# Pairing a minibinder with a RidA family protein

The target, a RidA family protein from Gammaproteobacteria, poses a mixed chemical problem: backbone groups that need hydrogen-bond partners lie among greasy, aromatic and charged side chains. A 92-residue minibinder has to accommodate them all. Every structure and binding effect described here is computed, not measured.

Target sequence: MNTQALYSNVRMSQTLVHQDMVYLAGRFADSAPLENDLREQADNILMAIERLLIEAGTDKTRLLSATIYLKNIEADIEAMDLIWKQWLPEGVTPARATLEADALKPDILVEVAIIATL

Starting binder: GATPFNVLVAFFGPDGRLEEVVNLRLTLDDRGRIEVTIVQALSLGPLPRRLRRAARRAVRRYARRGRRRRSDDDLEELRAVAEEIVEDVARA

The two are predicted to dock like this:
Amino acid sequence: MNTQALYSNVRMSQTLVHQDMVYLAGRFADSAPLENDLREQADNILMAIERLLIEAGTDKTRLLSATIYLKNIEADIEAMDLIWKQWLPEGVTPARATLEADALKPDILVEVAIIATL
Amino acid sequence: GATPFNVLVAFFGPDGRLEEVVNLRLTLDDRGRIEVTIVQALSLGPLPRRLRRAARRAVRRYARRGRRRRSDDDLEELRAVAEEIVEDVARA
Repeated sequence: MNTQALYSNVRMSQTLVHQDMVYLAGRFADSAPLENDLREQADNILMAIERLLIEAGTDKTRLLSATIYLKNIEADIEAMDLIWKQWLPEGVTPARATLEADALKPDILVEVAIIATL
Repeated sequence: GATPFNVLVAFFGPDGRLEEVVNLRLTLDDRGRIEVTIVQALSLGPLPRRLRRAARRAVRRYARRGRRRRSDDDLEELRAVAEEIVEDVARA
């Protein structure tokens, strides 16, 4: 597992755990997503995030912030809000920003980047 | 087709203090060109501008060489470019 950057002052990773903080790289759906199916893509992403948090030694009760990018925010923000609220544990209210951004392919509707604590 | 590759780049100061975490998205288009986007940044200084300048230099250098077929796997190619960008940033 020699994936350290060439200098000690710069590191590249998919998950960073540092001083009780956990950062995840932004996530798209891992498998070929169903076209125009926000729920399926979001569920795939959120399941992967939950798994990564557990592997890092934490869980979704410890979320601090989330940045959600939607390909078409006008069309999808209400559905995404519902999916997000349903996924969160009761009483957990991370800071959240939802922004519009083009996905890399027409069939990518959502990307989620999260920060949590241990 | 092109698959996005997202990665965190963490910048630590000389005393081990975390100064910046940048969430990058690298994409490979149908022409083999790679684009780098800063998706999110948490900064304690002017690193976003420095990172952008370093990333642009690395992309320009990579583009001049053209995409070499070191792997048929788009993800491996994007990962290699991300490593090159990190190296260039660390050198600056």

The binder's first strand pairs with target Asn9, Arg11 and Ser13. Its second and third strands reach target Glu111 and Tyr69, and its second helix covers target Met12. Each candidate mutates the working design, meaning the best binder so far, and is compared with it.

## The third and first strands

Problem 1. Binder Val39 rests against target Tyr69 and hydrogen-bonds to it through the backbone. What does mutating valine 39 to arginine do?

Solution. The candidate comes out ahead in the prediction and becomes the working design. Arg39 still packs and hydrogen-bonds with target Tyr69, and adds a salt bridge to target Glu111, the likely source of the gain.

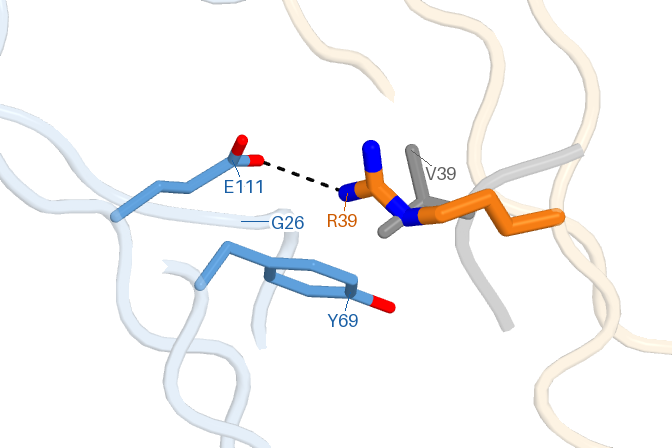
Valine 39 to arginine, with the old side chain gray, the new one orange, and target Gly26, Tyr69 and Glu111 blue. Only one of the repeated predictions is pictured each time, with dashes for its possible hydrogen bonds; the discussion ignores those that don't recur across predictions.

Problem 2. Binder Phe11 touches target Tyr7 and Val10, while binder Arg39 engages target Tyr69 and Glu111. How does phenylalanine 11 to alanine fare with arginine 39 to valine?

Solution. The pair is predicted to be advantageous and is carried forward. Ala11 touches only target Tyr7, which now hydrogen-bonds with binder Glu20. Val39 gives up the salt bridge, leaving Ala11 as the only difference from the start, so a small side chain probably fits better here.

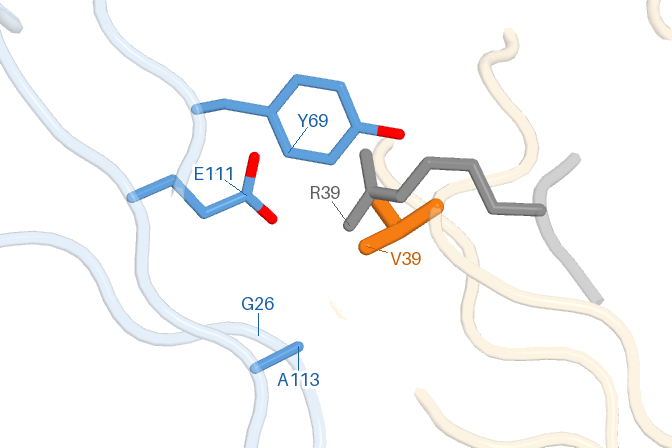
Arginine 39 to valine, near target Tyr69 and Glu111.

Problem 3. Binder Phe12 lies against target Asn9, Arg11 and His18. Binder Arg49 grazes target Tyr7, and binder Arg50 meets target Thr3, Leu6 and Tyr7. What follows from phenylalanine 12 to alanine, arginine 49 to lysine and arginine 50 to lysine?

Solution. This candidate falls behind in the prediction. Ala12 keeps its backbone pairing but loses the ring's packing, and Lys50 leaves target Thr3. The missing ring is a plausible cause, though it is not isolated.

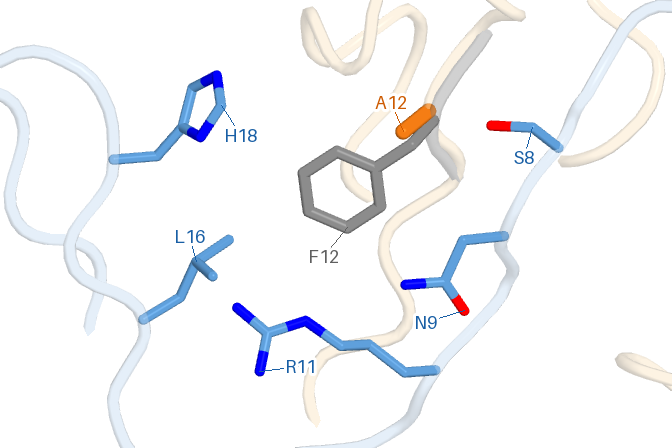
Phenylalanine 12 to alanine, beside target Asn9, Arg11 and His18.

## Across the face of the sheet

Problem 4. Binder Asn23, on the second strand, hydrogen-bonds to the backbone of target Leu24 and Gly26 and touches target Ala25. What about asparagine 23 to glutamate?

Solution. The mutation is predicted to be damaging. Of those contacts, Glu23 keeps only the bond to target Gly26, and it sits near target Glu111. Charge repulsion and the loss of an amide donor probably both contribute.

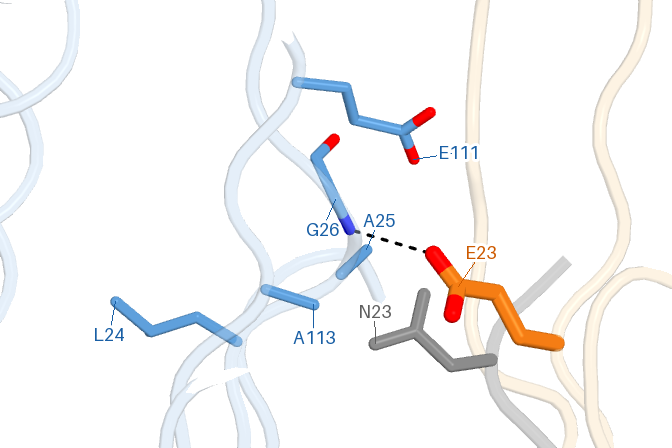
Asparagine 23 to glutamate, with target Leu24, Gly26 and Glu111.

Problem 5. Binder Leu8 nestles among target Thr15, Tyr23, Leu24 and Ala25. Binder Leu18 touches target Leu16, His18 and Tyr23, and binder Gln40 hydrogen-bonds to target Thr67. How do leucine 8 to aspartate, leucine 18 to phenylalanine and glutamine 40 to leucine fare together?

Solution. They come out far behind in the prediction, with no reliable placement of the binder. Burying a charge at position 8 could be costly, but any of the three may contribute.

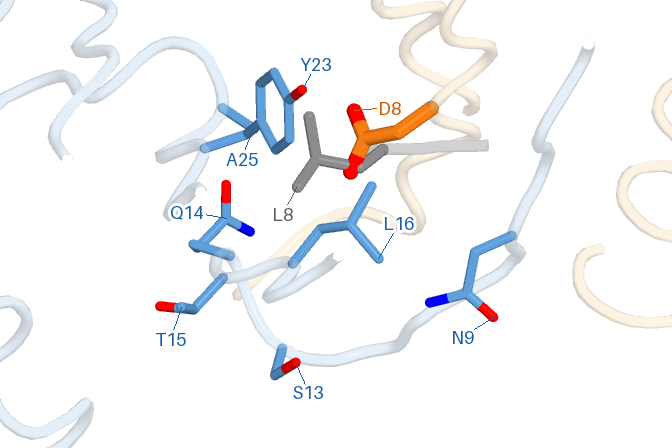
Leucine 8 to aspartate, among target Thr15, Tyr23 and Ala25.

Problem 6. Binder Glu20 hydrogen-bonds to target Tyr7. Binder Arg25 lies on target Phe28 and Leu104 and forms a salt bridge with target Glu111. What do glutamate 20 to proline and arginine 25 to lysine do?

Solution. Together they are predicted to be very damaging, and the modelled complex is too uncertain to interpret. Proline may disrupt the second strand, or lysine may be a poor substitute for arginine's broad charged group.

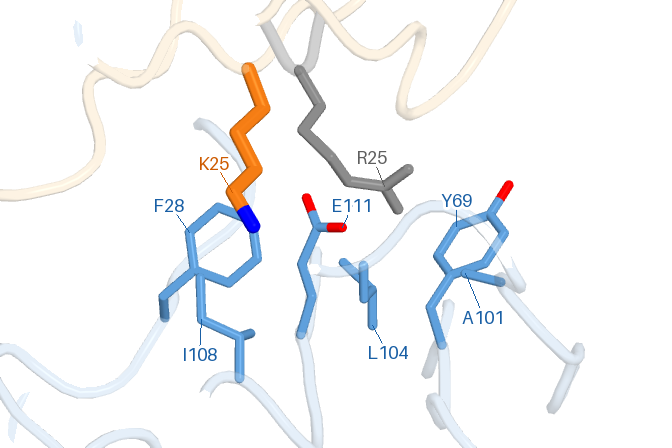
Arginine 25 to lysine, overlaid on the working design's pose near target Phe28, Leu104 and Glu111.

Problem 7. Binder Phe5, on the first strand, only brushes target Gln14. What is the effect of phenylalanine 5 to tyrosine?

Solution. It is predicted to be tolerated, finishing about level, and the working design stands. Tyr5 skims target Met12 and Gln14, so its hydroxyl probably has little to engage.

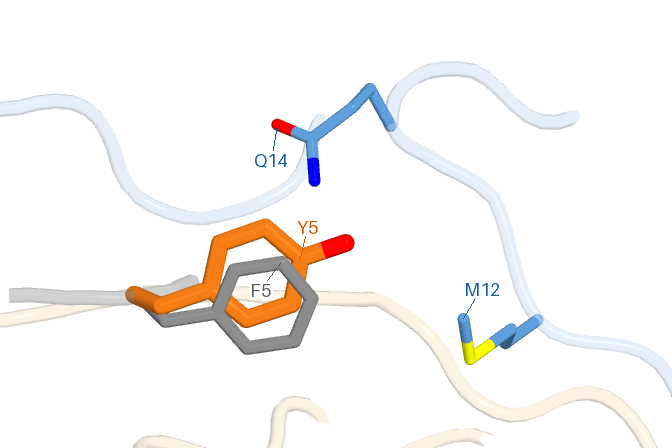
Phenylalanine 5 to tyrosine, near target Met12 and Gln14.

Problem 8. Binder Leu8 contacts the patch around target Tyr23, binder Phe12 lies against target Arg11 and His18, and the backbone of binder Gly13 bonds to target Ser8. What happens with leucine 8 to valine, phenylalanine 12 to histidine and glycine 13 to leucine?

Solution. The prediction puts this candidate far behind and offers no trustworthy arrangement. Reduced hydrophobic packing or strain in the loop that loses its glycine could be responsible.

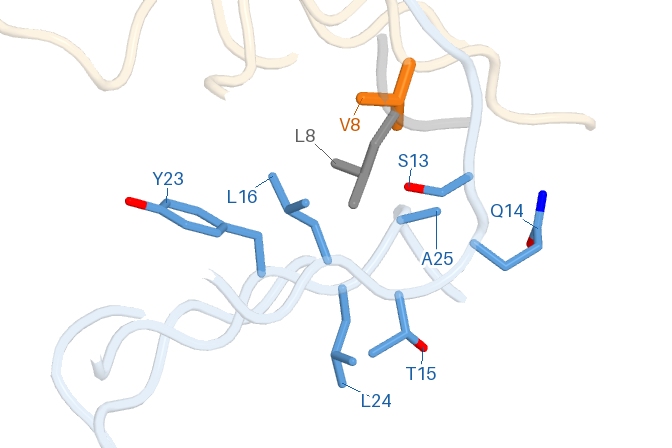
Leucine 8 to valine, overlaid on the working design's pose beside target Tyr23, Leu24 and Ala25.

## Charged side chains and their neighbours

Problem 9. Binder Glu20 bonds to target Tyr7, and binder Arg79, on the second helix, scarcely reaches target Met12. How do glutamate 20 to lysine and arginine 79 to glutamate fare?

Solution. The two charge reversals are predicted to be strongly damaging. Lys20 touches target Tyr7 without the hydrogen bond, Glu79 stays marginal, and the binder's first helix loses contacts with target Leu6 and Tyr7. These losses may matter, though they do not clearly explain so large a drop.

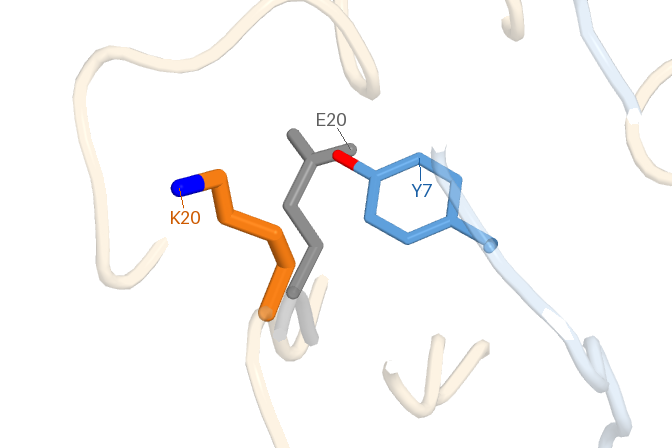
Glutamate 20 to lysine, beside target Tyr7.

Problem 10. Binder Phe12 packs against target Arg11, and binder Arg25 pairs with target Glu111. What results from phenylalanine 12 to arginine with arginine 25 to glutamate?

Solution. The candidate comes out far behind in the prediction, with its position on the target unresolved. In the previous arrangement each mutation would bring like charges together, making repulsion a reasonable guess.

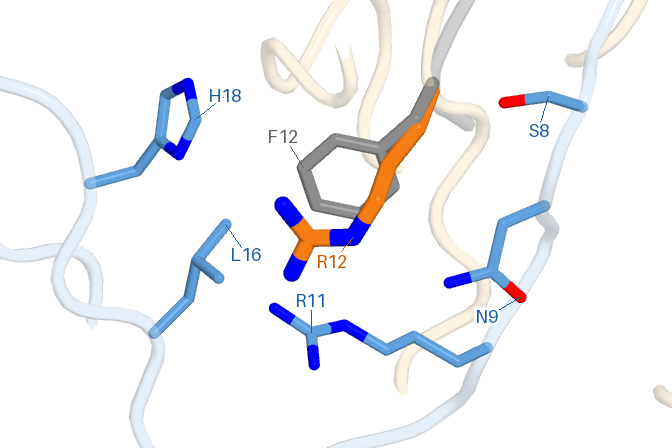
Phenylalanine 12 to arginine, overlaid on the working design's pose near target Asn9, Arg11 and His18.

Problem 11. Binder Val7 touches target Met12, binder Phe12 meets target Asn9, Arg11 and His18, and binder Arg25 engages target Phe28, Leu104 and Glu111. What about valine 7 to tyrosine, phenylalanine 12 to tryptophan and arginine 25 to valine?

Solution. This set is predicted to be highly damaging. Tyr7 and Trp12 preserve the old contacts, and Trp12 adds target Leu16, but Val25 makes no lasting contact. Losing the arginine is the likeliest cause, though the larger rings may also cost something.

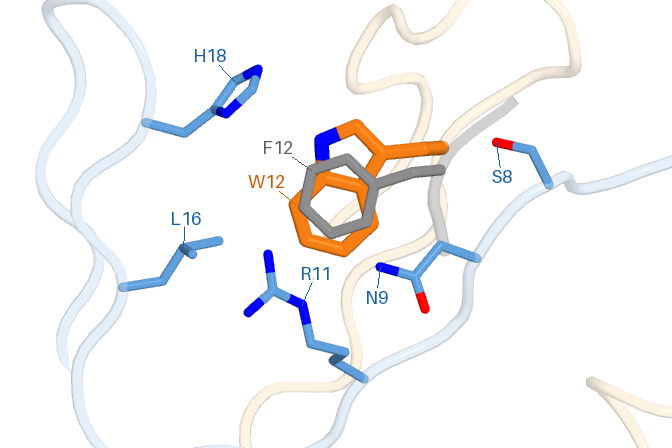
Phenylalanine 12 to tryptophan, with target Arg11, Leu16 and His18.

## The rim and the second helix

Problem 12. Binder Gly16 sits in a loop, just within reach of target His18. What does glycine 16 to leucine do?

Solution. The prediction is essentially unchanged, and the mutation is not kept. Leu16 only grazes target Ser8 and His18, apparently too peripheral to add useful packing.

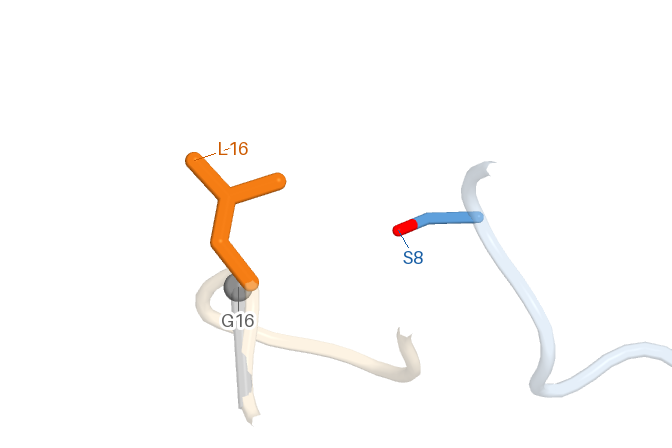
Glycine 16 to leucine, near target Ser8.

Problem 13. Binder Phe5 brushes target Gln14, binder Val39 rests on target Tyr69, and binder Ala90, on the second helix, has no consistent target partner. How do phenylalanine 5 to tyrosine, valine 39 to arginine and alanine 90 to tryptophan fare?

Solution. They come out ahead in the prediction, and all three enter the working design. Trp90 spreads across target Thr3, Gln4 and Tyr7 through Val10, Arg39 regains its salt bridge to target Glu111, and Tyr5 remains marginal. Earlier, Tyr5 alone is neutral and Arg39 alone helps, so Arg39 and Trp90 plausibly share the gain, although the tryptophan's part is not isolated.

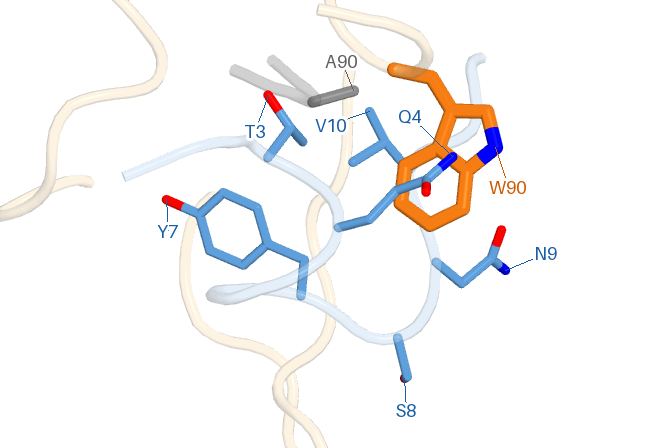
Alanine 90 to tryptophan, against target Thr3, Gln4, Tyr7 and Val10.

## Along the paired strand

Problem 14. Binder Leu8 sits against target Tyr23, Leu24 and Ala25, and binder Phe12 against target Asn9, Arg11 and His18. What follows from leucine 8 to arginine with phenylalanine 12 to tyrosine?

Solution. The pair is predicted to be severely damaging, and no dependable complex emerges. A long, charged side chain probably suits leucine's hydrophobic site poorly, but tyrosine cannot be cleared.

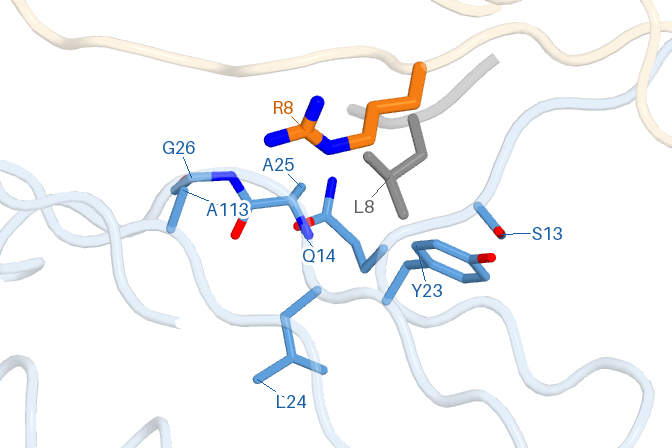
Leucine 8 to arginine, overlaid on the working design's pose among target Tyr23, Leu24 and Ala25.

Problem 15. Binder Ala10 pairs with the backbone of target Arg11 and touches target Leu16. Binder Leu47, on the first helix, skims target Tyr7. What do alanine 10 to leucine and leucine 47 to phenylalanine do?

Solution. In the prediction they land far behind. Leu10 keeps the pairing but loses target Leu16, Phe47 meets target Leu6, and binder Asn6, Val7 and Leu8 each shed some packing. Added bulk at either position may displace the first strand.

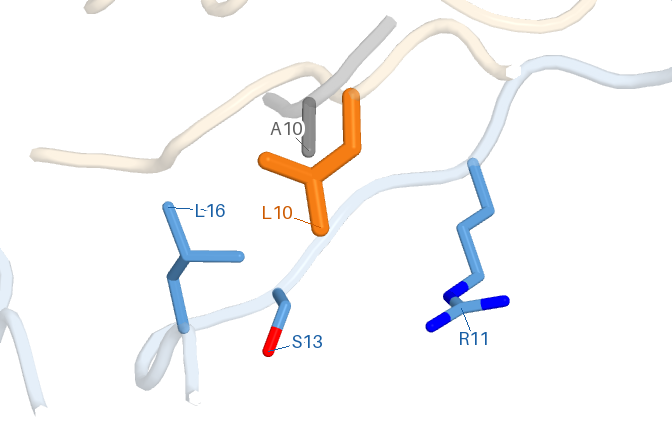
Alanine 10 to leucine, near target Arg11, Ser13 and Leu16.

Problem 16. Binder Ala11 touches target Tyr7. How does alanine 11 to asparagine fare?

Solution. It is predicted to be damaging. Asn11 contacts target Val10 instead, while hydrogen bonds disappear from binder Phe12 and Gly13 to target Ser8, and from binder Glu20 to target Tyr7. Like phenylalanine, asparagine may crowd this stretch of the target.

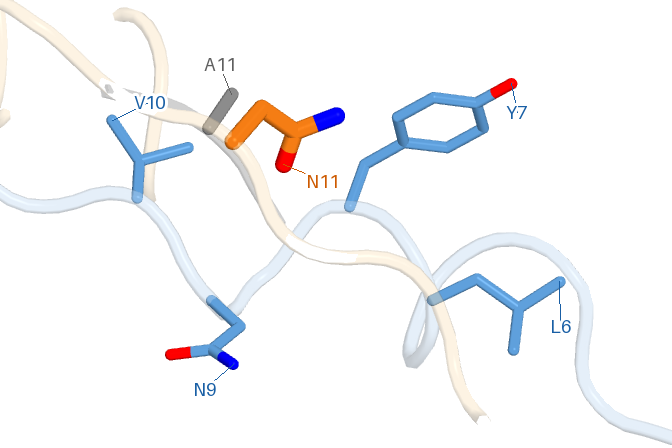
Alanine 11 to asparagine, beside target Tyr7 and Val10.

## The whole interface

Candidate 13 is the best design overall, far ahead of the start in the prediction. It carries phenylalanine 5 to tyrosine, phenylalanine 11 to alanine, valine 39 to arginine and alanine 90 to tryptophan, and its interface is modelled with confidence.

Final binder: GATPYNVLVAAFGPDGRLEEVVNLRLTLDDRGRIEVTIRQALSLGPLPRRLRRAARRAVRRYARRGRRRRSDDDLEELRAVAEEIVEDVWRA

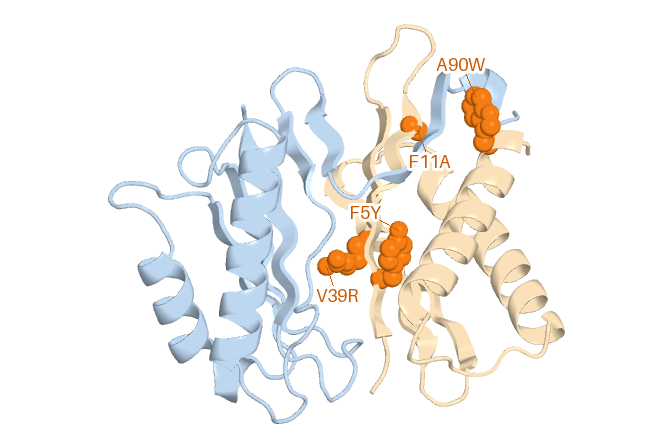
The final complex, with the target pale blue, the binder pale orange and side chains that differ from the start as orange spheres.

The predictions favor a binder whose first strand pairs with the target backbone, with leucine at position 8, phenylalanine at 12 and small side chains at 10 and 11. Near target Glu111, they favor arginines at binder positions 25 and 39 and a neutral amide at 23. Near target Tyr7, they favor a hydrogen-bonding glutamate at binder position 20 and a large aromatic ring at 90. Single differences support the choices at 11, 23 and 39, while the others are inferred from combined mutations.

Binder positions 5 and 16 appear to allow some freedom. The predictions argue against charge at binder position 8, bulk at 10 or 11, loss of the ring at 12, and acidic side chains beside target Glu111.